# Side-chain replacements in a nanobody designed against a Streptomyces HEPN domain protein

The target is a SAV-6107-like HEPN domain-containing protein from Streptomyces, and the sequence used may be just one domain of it. The site combines helical surface from near both ends of the chain with the adjoining loops.

Target sequence: MTASPEAFVTAAGDLLRPPPGTVHTLAPGLRARAAAVLLRMALDQALDLYWQRITPSMTRIGKHRMLCLEWYAGHETARRCRTTWSALSAACHYRTYELPPTPAEIHTRLSQVTDLLMVLRAEPATMPAVRAPGL

The binder is a nanobody (VHH), with three variable loops, CDR1 to CDR3, on a conserved framework.

Starting design: QVQLVESGGGLVQAGGSLRLSCAASGSISNILAMGWYRQAPGKQRELVAAIRSLGYTNYADSVKGRFTLSRDNAKNTVYLQMNSLKPEDTAVYYCNVLVRGSYWGQGTQVTVSS

Residues are numbered sequentially along each chain, not by an antibody scheme. All structures here, and all judgments of whether binding rises, falls or holds, are computed rather than measured.

At the start, the binder's Ala33, Tyr37, Ala50 and Leu98 surround the target's Met118, while its Gln44 and Arg45 meet the target's loop at Glu123. Each variant makes one replacement in the best design so far and is compared with that design.

## L32T

Q: Does L32T make this nanobody a better predicted binder?

A: No, a worse one. In CDR1, the binder's Leu32 rests against the target's Glu6 and Val9. With threonine there, the complex cannot be modelled reliably. Threonine is shorter and more polar, so it probably covers this patch of helix less well.

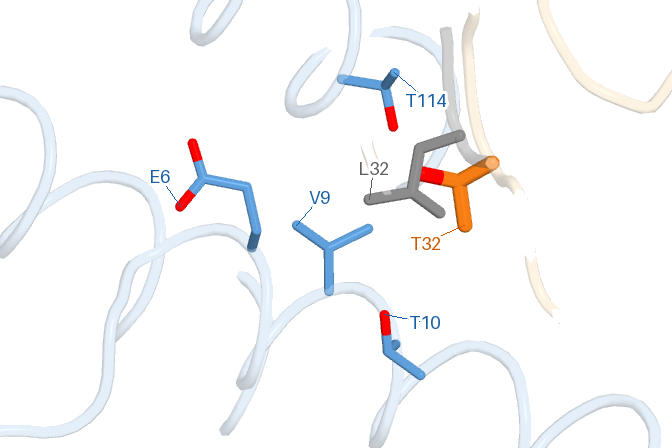
L32T beside the target's Glu6, Val9, Thr10 and Thr114, with the old side chain in gray, the new one in orange and target residues in blue. Dashes in these pictures mark polar contacts in a single prediction; the text counts only contacts that most of the models share.

## Y56S

Q: Would the Y56S variant be preferred over the starting design for engaging the target?

A: Yes, it is predicted to bind better. Neither tyrosine nor serine at this CDR2 position keeps a consistent contact with the target. Elsewhere, the binder's Arg45 gains a salt bridge to the target's Glu123. Removing the ring may let the nanobody settle a little differently, but the local contacts do not explain the gain. Y56S is carried forward.

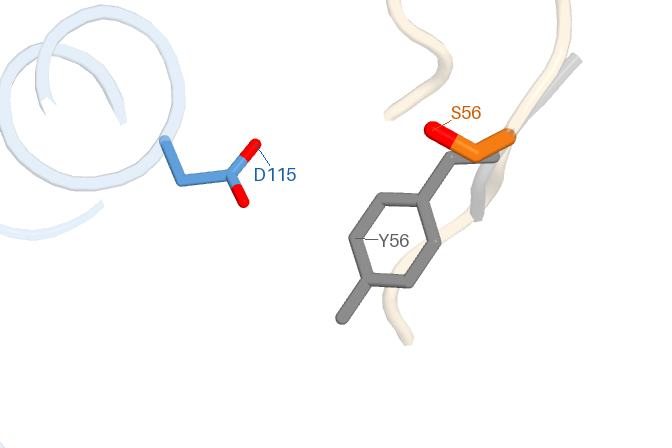
Y56S shown with the target's Asp115.

## S102W

Q: Is the nanobody expected to bind the target better with S102W?

A: No, far worse. The binder's Ser102, in CDR3, lies against the target's Arg121 and hydrogen-bonds to it. The tryptophan variant has no dependable placement on the target. An indole ring can stack on arginine, but here it removes the hydroxyl and probably needs more room than is available.

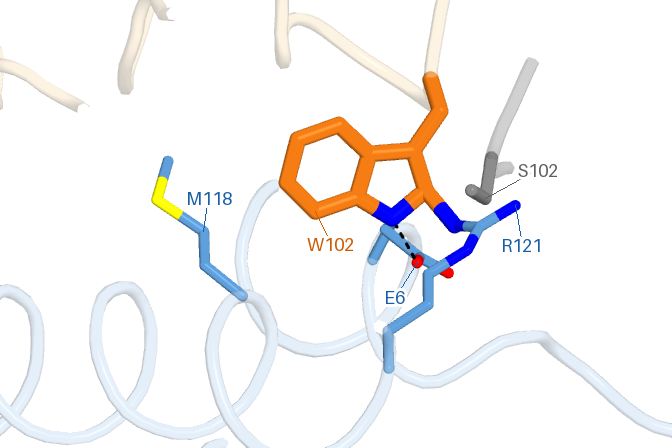
S102W near the target's Glu6, Met118 and Arg121.

## R52L

Q: Is the R52L variant a predicted improvement over the best design so far?

A: No, it is a large step backward. The binder's Arg52, in CDR2, lies along the target's Ser111 and Thr114 and forms a salt bridge with Asp115. With leucine, the binding arrangement becomes uncertain. A hydrocarbon side chain cannot hydrogen-bond to these hydroxyl and carboxylate groups, which likely makes it a poor neighbor for them.

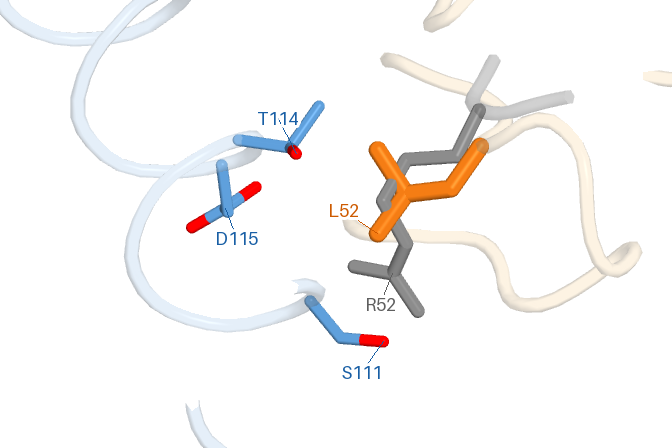
R52L opposite the target's Ser111, Thr114 and Asp115.

## G101K

Q: Does G101K make for a better binder in the predictions?

A: No, a much worse one. The binder's Gly101, in CDR3, only grazes the target's Glu6. Lysine might seem a natural partner for that acid, yet no convincing complex emerges. The loop may need glycine's backbone freedom, or the added positive charge may sit too near the target's Arg121.

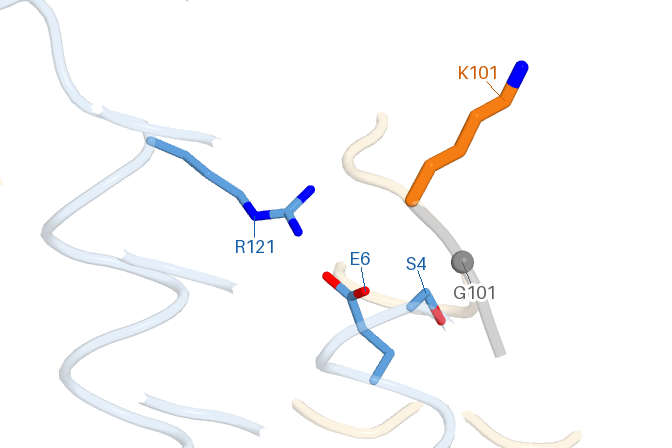
G101K with the target's Ser4, Glu6 and Arg121.

## L98H

Q: Would the L98H variant be favored over the best design so far?

A: No, the existing design is predicted to bind far better. The binder's Leu98, in CDR3, nestles against the target's Glu6, Leu117 and Met118, bridging both helical parts of the site. Histidine leaves the docking unresolved. Its flat, polar ring is probably a poor match for this largely nonpolar surface.

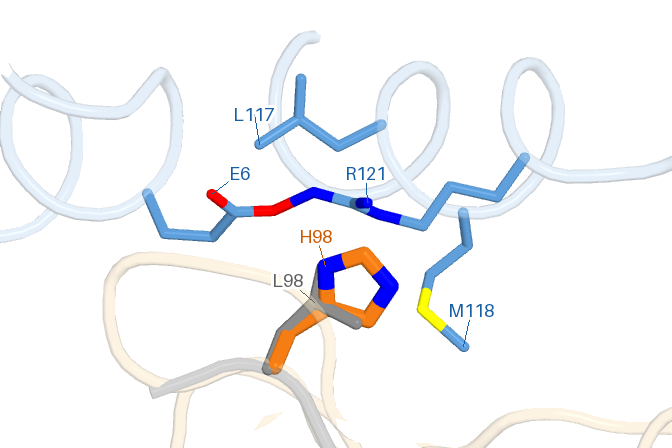
L98H laid onto the earlier design's pose, with the target's Glu6, Leu117, Met118 and Arg121.

## L98G

Q: Is predicted binding better with L98G?

A: No, worse. Glycine removes the side chain with which the binder meets the target's Glu6, Leu117 and Met118, and the modelled complex is unreliable. The penalty is smaller than for histidine, suggesting that an empty space costs less here than an ill-fitting side chain.

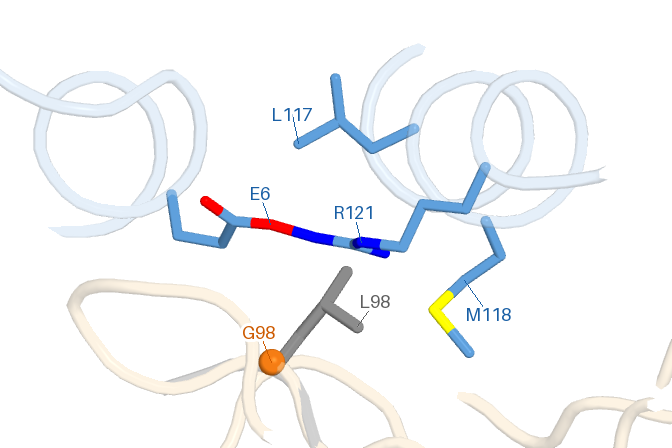
L98G facing the target's Glu6, Leu117, Met118 and Arg121.

## R100Y

Q: Is the R100Y variant expected to improve on the best design so far?

A: No, it is a step backward. The binder's Arg100, in CDR3, hydrogen-bonds through its backbone to the target's Ser4. Tyrosine has the same backbone groups, but its variant finds no well-defined position. A flexible, positive side chain may suit the surroundings of the target's acidic Glu6 better than a rigid, neutral ring.

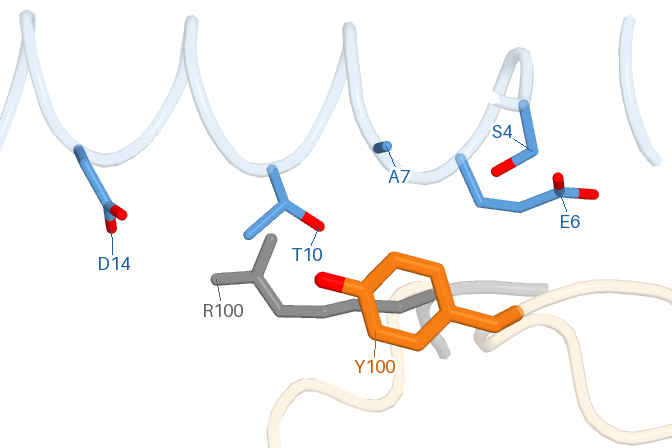
R100Y alongside the target's Ser4, Glu6, Ala7, Thr10 and Asp14.

## G35T

Q: Does G35T yield a better binder, as modelled?

A: No, a far worse one. The binder's Gly35, at the end of CDR1, makes only glancing contact with the target's Met118. With threonine, no trustworthy docking is found. The absence of a side chain probably leaves room for the methionine, and a branched residue would intrude on it.

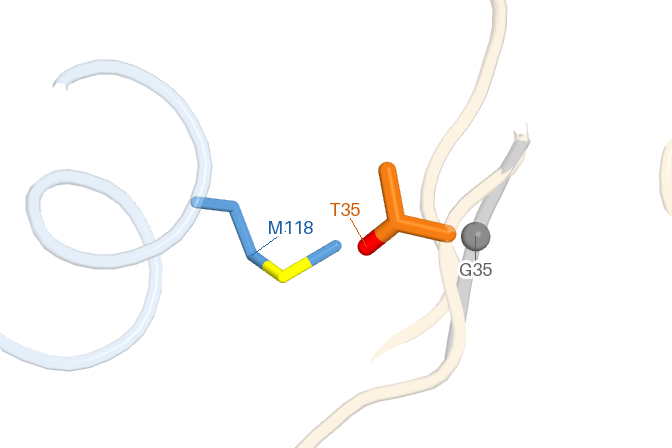
G35T laid onto the earlier design's pose, with the target's Met118.

## A50P

Q: Would the A50P variant be preferred to the best design so far?

A: No, the alanine version is expected to bind better. The binder's Ala50, at the start of CDR2, presses against the target's Met118. With proline, the fit to the target is in doubt. Although nonpolar, proline lacks a backbone NH and restricts the chain, so it may distort the strand that supports this contact.

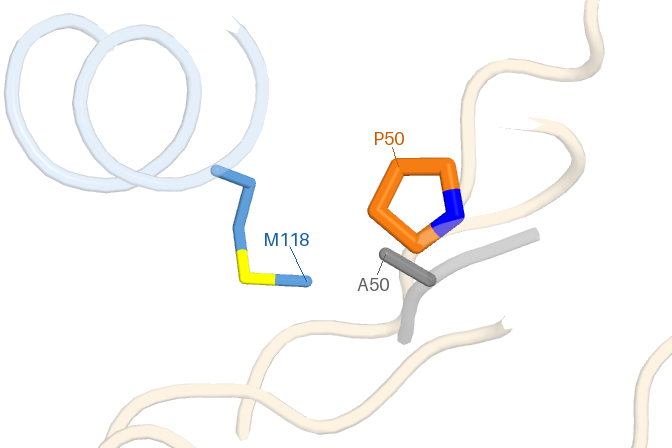
A50P next to the target's Met118.

## L98K

Q: Is the nanobody predicted to hold the target better with L98K?

A: No, far worse. Leucine's packing against the target's Glu6, Leu117 and Met118 gives way to an ill-defined complex. Lysine could in principle pair with Glu6, but it would also bring a charge against nonpolar side chains and close to the target's Arg121, which probably outweighs any benefit.

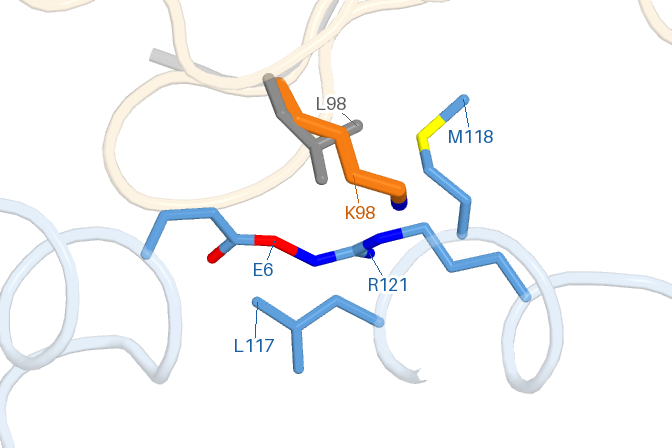
L98K laid onto the earlier design's pose, with the target's Glu6, Leu117, Met118 and Arg121.

## L54F

Q: Is the L54F variant a computed improvement over the best design so far?

A: No, it is a setback. The binder's Leu54, in CDR2, just brushes the target's Arg17. Phenylalanine offers a ring that could lie against the arginine, but the variant cannot be placed with assurance. So light an original contact does not explain the loss.

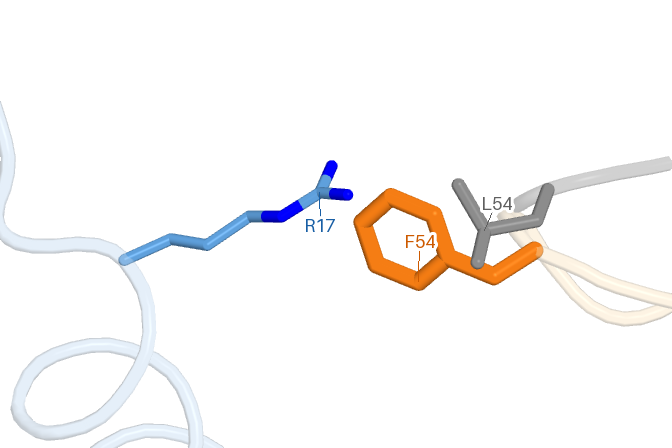
L54F near the target's Arg17.

## G35I

Q: Does G35I make the nanobody a better predicted binder?

A: No, a much worse one. Isoleucine replaces the binder's glycine at the edge of the target's Met118, and again no credible complex forms. Polar threonine and nonpolar isoleucine both fare badly, which points to bulk or branching as the likely problem.

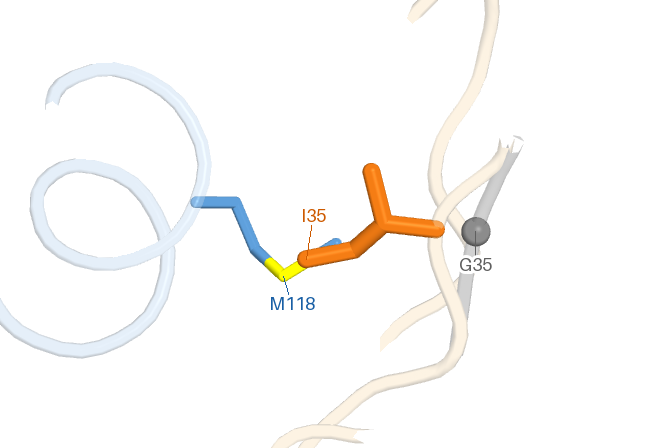
G35I laid onto the earlier design's pose, with the target's Met118.

## L98I

Q: Would the L98I variant be chosen over the best design so far?

A: No, the leucine version is predicted to bind far better. Isoleucine has the same size and nonpolar character, but it branches closer to the backbone, and its variant has no secure docking. The fit against the target's Glu6, Leu117 and Met118 therefore seems to depend on leucine's shape as well as its hydrophobicity.

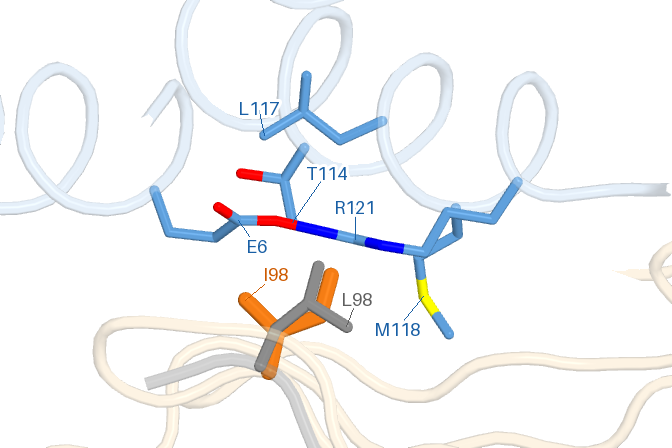
L98I among the target's Glu6, Thr114, Leu117, Met118 and Arg121.

## R100K

Q: Is binding expected to be better with R100K?

A: Yes, better. The backbone hydrogen bond from the binder's Arg100 to the target's Ser4 disappears, and lysine only skims Ser4 and Glu6. Meanwhile, the backbones of the binder's Val97, Val99 and Gly101 gain hydrogen bonds to the target's Arg121, and the binder's Ser102 loses its bond to that residue. The binder's Gln44 also loses its packing against the target's Glu123, and Arg45 its salt bridge.

The benefit plausibly comes from CDR3 settling around Arg121. Unlike tyrosine, lysine keeps the charge and flexibility, and its smaller tip may permit that shift. R100K is carried forward with Y56S.

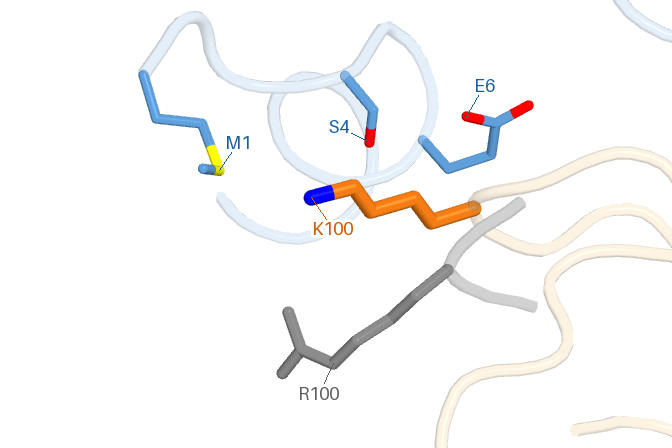
R100K with the old binder laid onto the new pose, beside the target's Met1, Ser4 and Glu6.

## R52Q

Q: Is the R52Q variant a predicted improvement over the best design so far?

A: Yes, an improvement. In this design, the binder's Arg52 touches the target's Ser111 and forms a salt bridge with Asp115. Glutamine gives up the salt bridge but hydrogen-bonds to Asp115 and to both the side chain and backbone of Ser111, while resting against Ser111 and Thr114. The binder's Ala50 also regains its packing against the target's Met118.

Taken with the leucine result, this suggests that the patch needs well-placed hydrogen bonds more than a positive charge. R52Q joins Y56S and R100K.

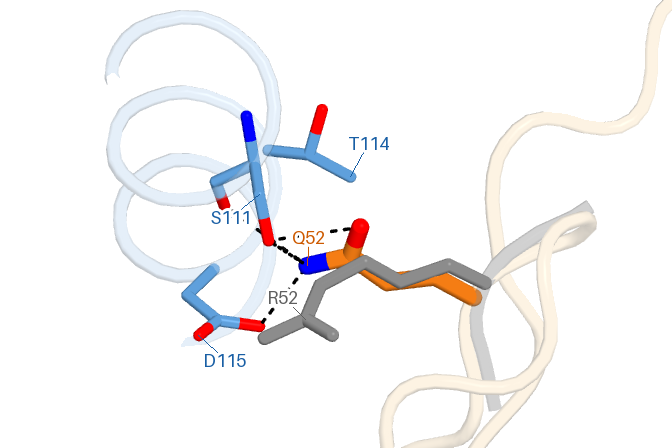
R52Q with the target's Ser111, Thr114 and Asp115.

## Q52T

Q: Does Q52T make this a better binder in the predictions?

A: No, a far worse one. The binder's Gln52 hydrogen-bonds to the target's Ser111 and Asp115 and lies against Thr114, whereas threonine gives no reliable complex. Threonine is polar but probably too short to span the gap. Arginine and glutamine both combine reach with hydrogen bonding, which neither leucine nor threonine does.

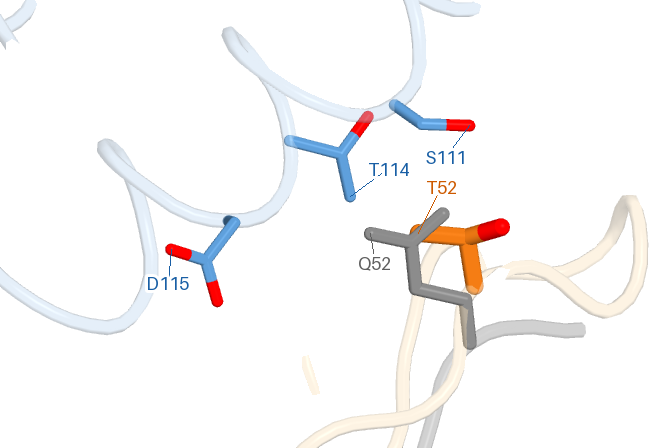
Q52T facing the target's Ser111, Thr114 and Asp115.

## The resulting design

The best design overall carries R52Q+Y56S+R100K. It is predicted to bind far better than the starting design, although confidence in its modelled interface is only moderate.

Final design: QVQLVESGGGLVQAGGSLRLSCAASGSISNILAMGWYRQAPGKQRELVAAIQSLGSTNYADSVKGRFTLSRDNAKNTVYLQMNSLKPEDTAVYYCNVLVKGSYWGQGTQVTVSS

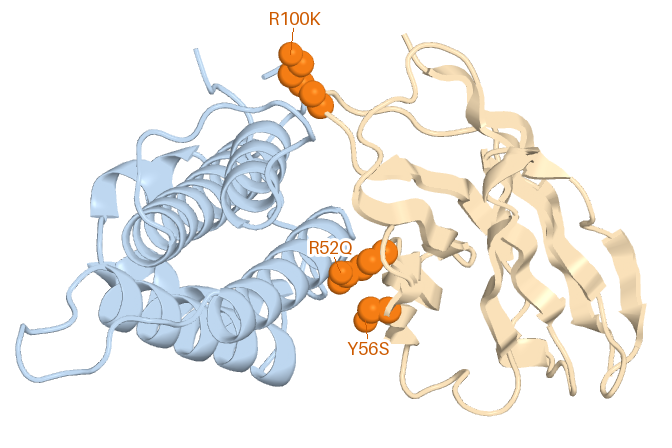
The whole final complex, with the target in pale blue, the binder in pale orange and the side chains that differ from the start as orange spheres.

## What this target wants from a binder

The predictions favor a close-fitting, mostly nonpolar surround for the target's Met118, supplied by the binder's Ala33, Tyr37, Leu47, Ala50 and Leu98. Leucine is preferred to every alternative tried at position 98, and glycine at position 35 appears to leave needed space. At the edge, the binder's Leu32 covers the target's Glu6 and Val9.

Polar contacts flank this center. The target's Ser111 and Asp115 favor a long hydrogen-bonding side chain at binder position 52, with glutamine the best tried. The target's Arg121 is held by the binder's Asn96 and the backbones of Val97, Val99 and Gly101, an arrangement that accompanies lysine at position 100. The binder's Tyr37 and Arg45 hydrogen-bond to the backbones of the target's Met118 and Glu123, respectively, though neither is tested by replacement. Serine is favored over tyrosine at binder position 56, for reasons that remain unclear.

On the binder, the predictions argue against branched side chains at position 35, proline at 50, nonpolar or short residues at 52, lysine at 101, and new aromatic rings at 54, 100 or 102.